# An antibody Fv against a helical surface of RPAP2

The surface covered by this antibody Fv consisted of helices and adjoining loops, with charged side chains scattered among prolines and leucines. It belonged to the RNA polymerase II subunit B1 CTD phosphatase RPAP2 homolog from Cyclorrhapha. Every structure and binding effect described here was computed, not measured.

Target: MTTEKGEQLRQQLIAAVVKKRAAIARAHEIVIRLMEPGIPEPEFLSLLWGIDPSNYSDIVDERDINKLCGYPLCSNILENVPKQKYSISASKNKVYDLTERKKFCCGYCFKASEYIKAQVPVSPLWLRDREVRPKFQLLPRDTT

Starting binder: VH: EVTLKESGPALVKPTQTLTLTCTFSGFSLSSIGMGAGWIRQPPGKALEWLANILWRDKKSYNPSLKNRLTISKDTSKNQVVLTMTNMDPVDTATYYCARLEGFLFAVWGQGTMVTVSS VL: DIQMTQSPSSLSASVGDRVTITCLASEDVYASLAWYQQKPGKAPKLLIYAASILQSGVPSRFSGSGSGTDYTLTISSLQPEDFATYYCQQYLFSAWTFGGGTKVEIK

Predicted starting complex, target first:
């Protein structure tokens, strides 16, 4: 056994822990940033590379707690959304779970949020410096 | 039209506490997404951020000055107040308030010069 | 804290020149980068936010670009009213910082 090789391994393990903790701390700062209304698209798209889908869900949940639309690019307040957990359609004989939908001000914002969340990578945050950044795409708003 | 006006003493003695008030016209500090911040500029030098207060009363302070600064808002008077303790001649500067739109200093007051000397 | 290094600290230019000012952040600011113009005795005026979005009422000769740590303000054809000091600012999280400024002077 070599003492120099053992010390090199120890220092590599310490550096890996520091890198992981830094990436997790940055992701938490991004969540805090995206809880606030008024973020421009370039900042939003840039920040997505620093989070995972669990962080994204935290953003939506924290915005709901503060009565903001869950879609980070939206600044609307949650005033007239369904309060019931389920919706019943007599014409379709179905029950709809509204748990996630009620965190958004409208159907577009719900769909847009799910669309971008699906693009957020699941890989560990601290390993992404060696990965190719995806080109995040926003759901087009069909407007005239 | 949104306007901001700083008010407070032009002269402060060393060790005293500076209190500055920013009065807003043309919008309400109670509005969602609205906030205010303070920035200072010593004569001939760069801008230095001091403090922010966001629409949910979330406060942020320059880390090098954190122990000396307090920011608050009074939405009924449409005012934001900055307090800075233990003033020193090096704190001589023009003090600006600004409206935050999101995290952006979109509209600035004219500034008020504060001189700290015996 | 994120340090902002702005260069050059001053430059001299003629009306009609293309002027480029650089801002380097000590770490990624995720496009949370603004540019301000300040004339002597006046408050700063916001020119650009989110690295590249022009503030309402700002002439189109101003543009911003960059990502990560490297950001640039460009004035495509300098006008007499553009002689001023320019500041970059990062506003990413909670400890906001300005660059040291770039004074643009008449040649």
């Amino acid at each position: 056994m070599t003492t120099e090789k053992g010390e090199q391994l120890r220092q590599q393990l310490i550096a890996a822990v520091v890198k992981k903790r830094a990436a997790i701390a940055r992701a938490h700062e991004i969540v805090i940033r995206l809880m606030e209304p008024g973020i421009p698209e370039p900042e939003f798209l840039s920040l997505l590379w620093g989070i995972d889908p669990s962080n994204y869900s935290d953003i939506v949940d924290e915005r709901d707690i503060n009565k903001l639309c869950g879609y980070p690019l939206c600044s609307n307040i949650l005033e007239n959304v369904p309060k019931q957990k389920y919706s019943i359609s007599a014409s379709k004989n179905k029950v709809y779970d509204l748990t996630e939908r009620k965190k958004f001000c409208c159907g577009y914002c719900f769909k847009a949020s799910e669309y971008i969340k699906a693009q957020v990578p699941v890989s560990p945050l601290w390993l992404r410096d060696r990965e190719v950044r995806p080109k995040f795409q926003l759901l087009p708003r069909d407007t005239t | 039209e949104v306007t901001l006006k700083e008010s407070g003493p032009a002269l402060v003695k060393p060790t005293q506490t500076l209190t500055l008030t920013c009065t807003f016209s043309g919008f309400s500090l109670s509005s969602i997404g609205m906030g205010a911040g303070w920035i200072r500029q010593p004569p001939g030098k760069a801008l230095e951020w001091l403090a922010n207060i966001l629409w949910r009363d979330k406060k942020s302070y320059n880390p090098s000055l954190k122990n000396r600064l307090t920011i608050s808002k009074d939405t009924s008077k449409n005012q934001v107040v900055l307090t800075m303790t233990n003033m020193d001649p090096v704190d001589t500067a023009t003090y600006y308030c600004a409206r935050l739109e999101g995290f952006l200093f979109a509209v600035w007051g004219q500034g008020t010069m504060v001189t700290v000397s015996s | 804290d994120i340090q902002m290094t702005q260069s050059p600290s001053s430059l001299s230019a003629s009306v009609g020149d293309r002027v480029t000012i650089t801002c380097l952040a000590s770490e990624d600011v995720y496009a949370s980068l603004a540019w301000y113009q300040q004339k002597p005795g006046k408050a700063p005026k916001l020119l650009i936010y989110a690295a590249s979005i022009l503030q309402s009422g700002v002439p189109s000769r101003f543009s911003g670009s960059g990502s990560g740590t490297d950001y640039t303000l460009t004035i495509s054809s300098l006008q007499p009213e553009d002689f001023a000091t320019y500041y970059c600012q990062q506003y990413l999280f909670s400890a906001w910082t300005f660059g040291g400024g770039t004074k643009v002077e008449i040649k």

The prefixes H: and L: mark the binder's heavy and light chains, each numbered sequentially; unprefixed residues belong to the target. Each variant was made from the best design so far, called the baseline, and compared with it.

## The heavy chain around Glu36

The first variant combined H:isoleucine 32 to valine with H:lysine 58 to arginine. The isoleucine had rested on Ile77, while the lysine grazed the target's Ile32 and Glu36. This binder was predicted to bind more strongly and became the baseline. H:Val32 touched Pro37 and Ile77, and H:Arg58 formed a salt bridge with Glu36, a plausible source of the gain.

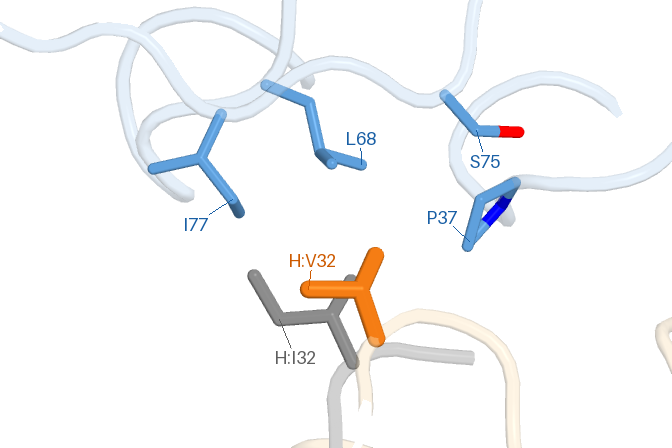
H:isoleucine 32 (gray) to valine (orange), with target residues Pro37, Leu68, Ser75 and Ile77 in blue. Only one of the repeated predictions is pictured each time, with dashes for its possible hydrogen bonds; the description keeps to bonds found in a majority of the models.

H:arginine 56 to leucine replaced a hydrogen-bond partner of the Asn66 backbone, and H:phenylalanine 103 to leucine removed a ring lying against Arg33 and Glu36. Modelled affinity held about steady, and the baseline stayed. H:Leu103 kept only Arg33, but H:Leu56 met Met35, Glu36 and Asn66, perhaps offsetting the losses.

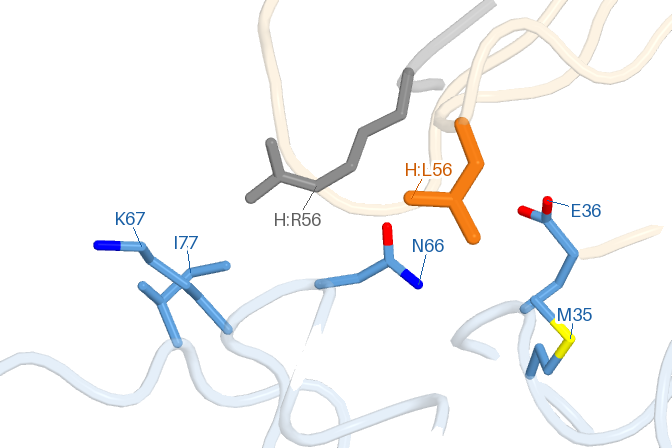
H:arginine 56 to leucine, near Met35, Glu36 and Asn66.

Binding was next assessed for H:valine 32 to isoleucine, beside Pro37 and Ile77, with H:phenylalanine 103 to arginine, beside Arg33 and Glu36. The variant bound far more strongly in the prediction, and both mutations were kept. H:Ile32 added Leu68, while H:Arg103, in CDR-H3, lay against Arg33 and made a second salt bridge to Glu36. That bridge probably outweighed repulsion between the arginines, although neither mutation was tested alone.

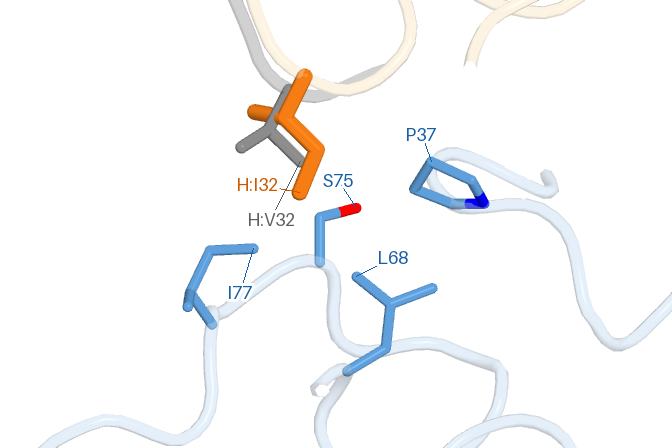
H:valine 32 to isoleucine, near Pro37, Leu68 and Ile77.

## The light chain across the helices

L:alanine 50 to arginine was paired with L:phenylalanine 93 to tyrosine. The alanine had nestled against Pro40, Pro42 and Glu43, and the ring against Arg26, Glu29 and Ile30. The pair lowered predicted affinity sharply and was dropped. The complex could not be modelled reliably, but arginine may have been too long for a space that suited a methyl group.

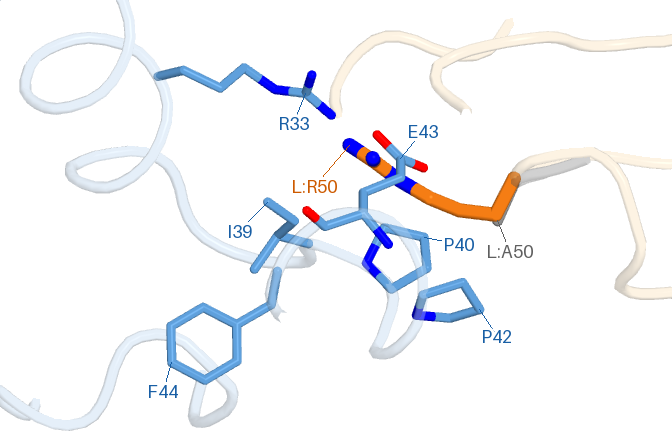
L:alanine 50 to arginine, overlaid on the baseline pose near Pro40, Pro42 and Glu43.

## CDR-H2 beside Pro37 and Leu68

H:tryptophan 55 to leucine removed an indole from Pro37 and Leu68, while H:arginine 103 to phenylalanine removed a bridge to Glu36. This binder was computed to bind far more weakly and was set aside. H:Leu55 found no lasting partner, H:Phe103 touched only Arg33, and H:Ile32 left Pro37 and Ile77. Both the lost charge pair and the looser packing could have contributed.

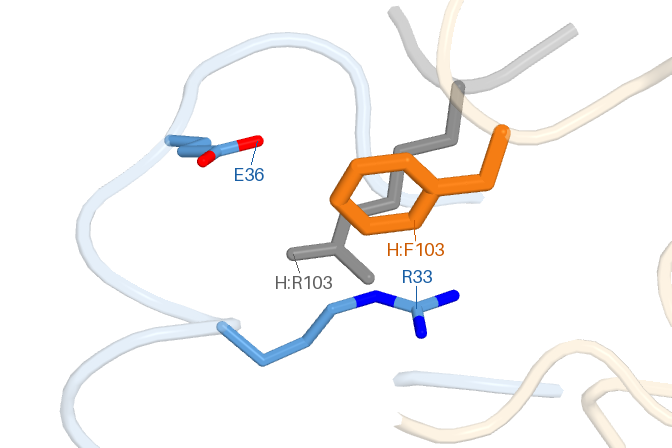
H:arginine 103 to phenylalanine, beside Arg33 and Glu36.

The binder was then modified through H:leucine 54 to tyrosine, at the edge of Glu36, and H:tryptophan 55 to phenylalanine, over Pro37 and Leu68. Its predicted affinity fell steeply, and the baseline stood. Neither new ring held the target, and H:Ile32 and H:Arg56 lost packing too, suggesting that this side of the heavy chain had loosened.

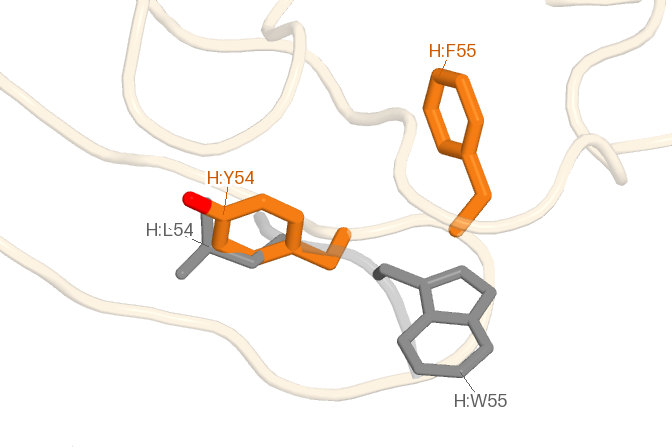
H:leucine 54 to tyrosine and H:tryptophan 55 to phenylalanine, with the baseline overlaid on the new pose and no target residue close enough to draw.

## CDR-L3 and CDR-H1

L:leucine 92 to aspartate came with L:phenylalanine 93 to histidine. The leucine's backbone had hydrogen-bonded to Arg33, and the ring had covered Arg26, Glu29 and Ile30. The variant was expected to bind far less strongly and was not kept. No dependable pose emerged, so the loss of nonpolar surface against the helix was only a possible cause.

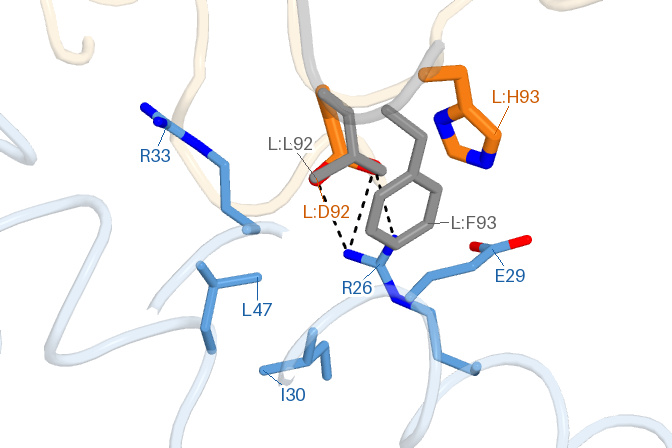
L:leucine 92 to aspartate and L:phenylalanine 93 to histidine, near Arg26, Glu29, Ile30, Arg33 and Leu47.

H:isoleucine 32 to serine shortened a side chain touching Pro37, Leu68 and Ile77, and L:alanine 95 to proline changed one without a regular target partner. Together they raised predicted affinity and entered the baseline. Neither new residue held the target. Elsewhere, H:Trp55 gained Glu36 and Asn66, and L:Glu27 formed a salt bridge with Arg26, while L:Tyr30 and L:Ala31 gave up some packing. Proline may have stiffened CDR-L3, or serine may have let the binder settle differently; the contacts did not distinguish these explanations.

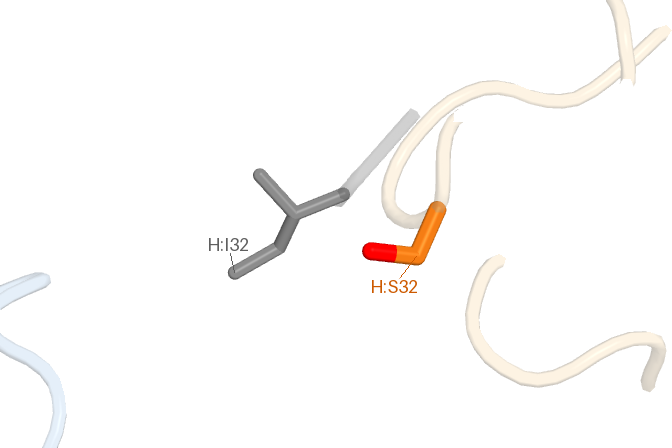
H:isoleucine 32 to serine, with the earlier binder overlaid on the new pose and no target residue close enough to draw.

## The stretch from Pro40 to Gly50

L:tyrosine 30 to methionine was evaluated with L:tyrosine 49 to asparagine. The first ring had spanned Ile30, Ser46, Leu47, Trp49 and Gly50; the second, in the framework, had leaned on Pro40. This binder was predicted to bind more weakly and was discarded. L:Met30 missed Trp49 and Gly50, and L:Asn49 only brushed Pro40. A hydrogen bond gained between L:Ser32 and Glu43 apparently could not replace the broad aromatic faces.

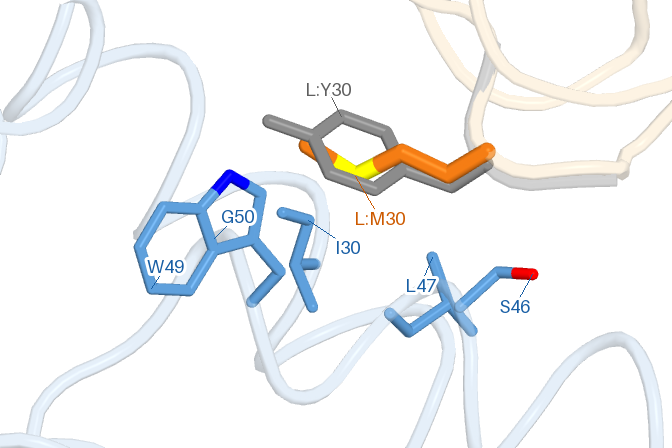
L:tyrosine 30 to methionine, near Ile30, Ser46, Leu47, Trp49 and Gly50.

L:serine 32 to histidine and L:serine 52 to leucine enlarged two small residues, the former skimming Glu43 and Leu47 and the latter Pro42. Computed affinity fell greatly, leaving the baseline unchanged. The binder's placement was uncertain, though crowding against the helix was a reasonable guess.

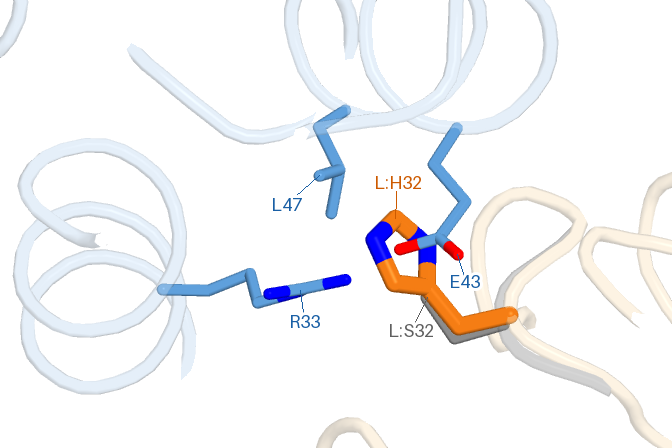
L:serine 32 to histidine, overlaid on the baseline pose near Arg33, Glu43 and Leu47.

Binding was assessed for L:alanine 50 to tyrosine, against Pro40, Pro42 and Glu43, with L:phenylalanine 93 to glutamate, against Arg26, Glu29 and Ile30. The variant bound far less strongly in the model and was rejected. There was no trustworthy structure to inspect. Tyrosine may have overfilled the alanine's niche, and glutamate would have put a negative charge near Glu29.

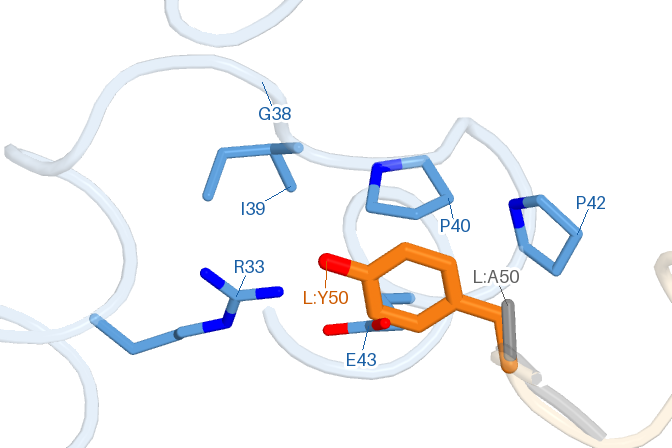
L:alanine 50 to tyrosine, overlaid on the baseline pose near Pro40, Pro42 and Glu43.

## Both chains, from Glu36 to Leu47

H:tryptophan 55 to phenylalanine shrank the ring covering Glu36, Pro37, Asn66 and Leu68, and L:tyrosine 30 to glutamine removed the one covering Ile30 and the patch around Leu47. These mutations lowered predicted affinity markedly and were not carried forward. H:Phe55 lost Glu36. L:Gln30 hydrogen-bonded to Arg26 and Ser46 but left Ile30, Trp49 and Gly50, suggesting that the new polar bonds did not repay the lost packing.

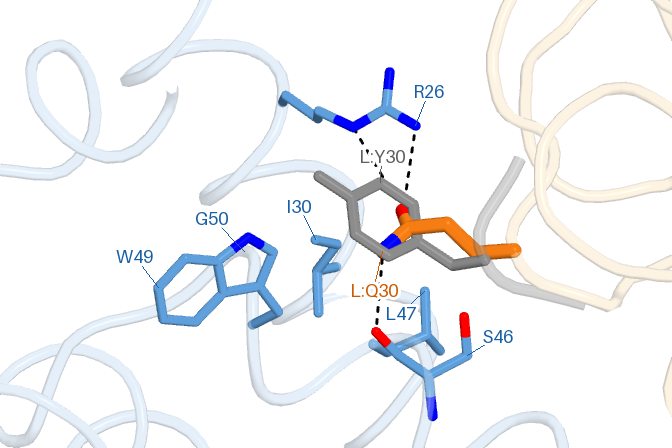
L:tyrosine 30 to glutamine, near Arg26, Ile30, Ser46 and Leu47.

H:arginine 103 to glutamate reversed a charge paired with Glu36, while L:tyrosine 30 to leucine put a smaller side chain over the Leu47 patch. This binder was predicted to bind far more weakly, and the baseline remained. Its pose was unresolved, but repulsion from Glu36 and reduced nonpolar coverage were both plausible.

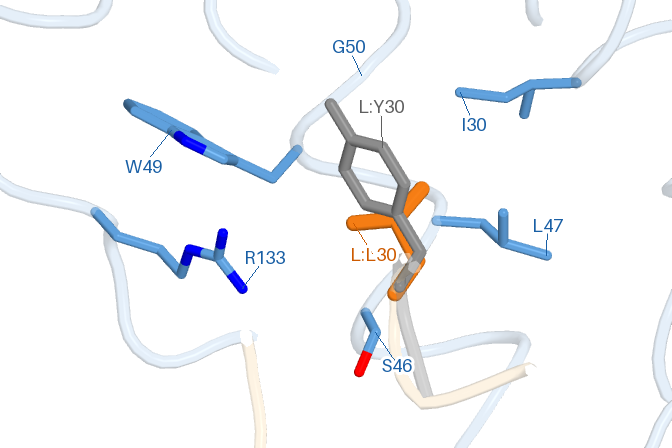
L:tyrosine 30 to leucine, overlaid on the baseline pose near Ile30, Leu47, Trp49 and Gly50.

## CDR-H2 near Asn66 and CDR-L1 near Ser46

H:arginine 56 to phenylalanine and H:arginine 58 to phenylalanine removed, respectively, a hydrogen bond to Asn66 and a salt bridge to Glu36. Modelled affinity held roughly steady, and the baseline was retained. Neither ring engaged the target, and H:Trp55 lost Glu36, Pro37 and Asn66. The contacts did not explain this tolerance, which suggested that the H:Arg58 bridge was dispensable in this background.

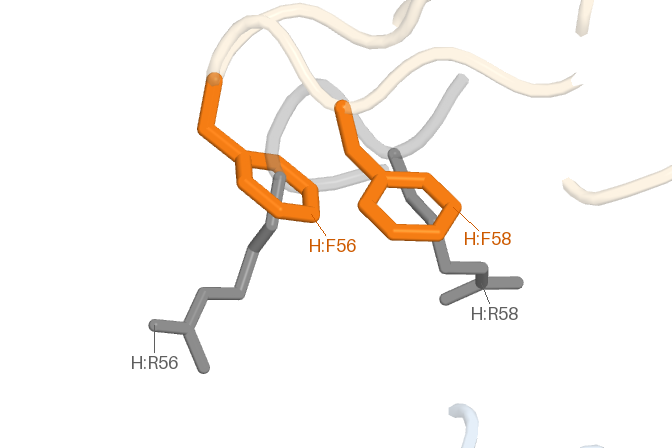
H:arginine 56 and H:arginine 58 to phenylalanine, with the baseline overlaid on the new pose and no target residue close enough to draw.

H:tryptophan 55 to lysine took the indole from Glu36, Pro37, Asn66 and Leu68, and L:alanine 31 to histidine enlarged a residue just reaching Pro42, Glu43 and Ser46. The variant was predicted to bind about as strongly as the baseline and did not replace it. H:Lys55 made no stable contact, and H:Arg56 and H:Arg58 lost their polar bonds. L:His31, however, pressed against Pro42, Glu43 and Ser46 and hydrogen-bonded to the serine, possibly compensating.

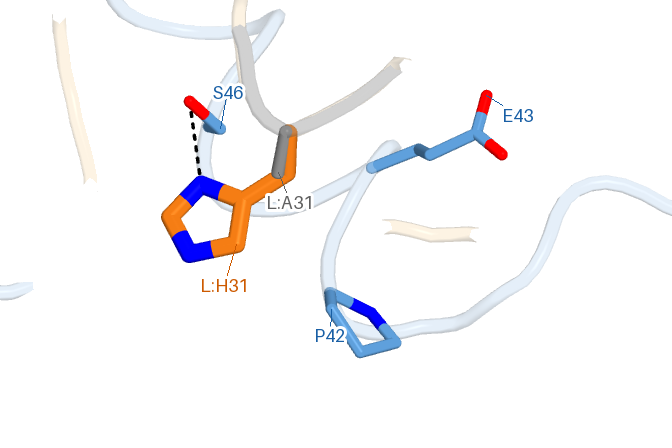
L:alanine 31 to histidine, beside Pro42, Glu43 and Ser46.

## The whole interface

The best design carried H:lysine 58 to arginine, H:phenylalanine 103 to arginine, H:isoleucine 32 to serine and L:alanine 95 to proline. It was predicted to bind far more strongly than the starting binder, with a confidently modelled interface.

Final binder: VH: EVTLKESGPALVKPTQTLTLTCTFSGFSLSSSGMGAGWIRQPPGKALEWLANILWRDRKSYNPSLKNRLTISKDTSKNQVVLTMTNMDPVDTATYYCARLEGRLFAVWGQGTMVTVSS VL: DIQMTQSPSSLSASVGDRVTITCLASEDVYASLAWYQQKPGKAPKLLIYAASILQSGVPSRFSGSGSGTDYTLTISSLQPEDFATYYCQQYLFSPWTFGGGTKVEIK

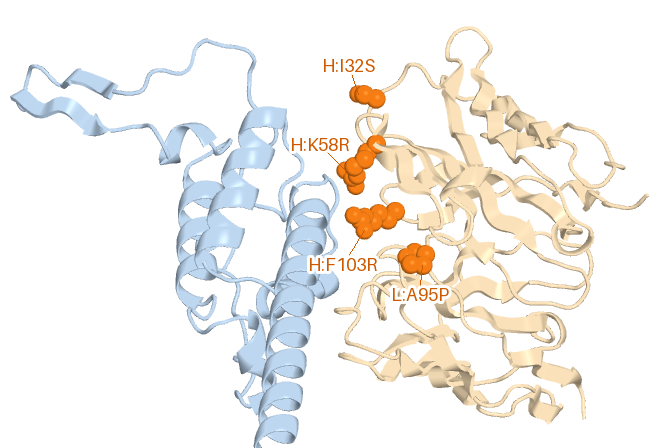
The final complex, with the target pale blue, the binder pale orange and the side chains that differ from the start as orange spheres.

On the heavy chain, the predictions favored positive charge facing Glu36, chiefly H:Arg103, with H:Arg58 in support. Tryptophan suited H:55, over Pro37 and Leu68, although its loss was tolerated when lysine came with L:His31. H:56 accepted nonpolar replacements, and H:32 needed no direct contact when accompanied by L:Pro95.

On the light chain, they favored broad nonpolar faces: L:Tyr30 over the Leu47 patch, L:Tyr49 on Pro40, L:Leu92 against Arg33 and Leu47, and L:Phe93 on Ile30. L:Tyr91 supplied a hydrogen bond to Glu43, and the acidic L:Glu27 and L:Asp28 paired with Arg26 and Arg133.

Because mutations came in pairs, each preference remained an inference. Within that limit, the predictions favored small side chains at L:32, L:50 and L:52, and disfavored bulk there, acids at H:103, L:92 or L:93, and loss of the ring at L:30.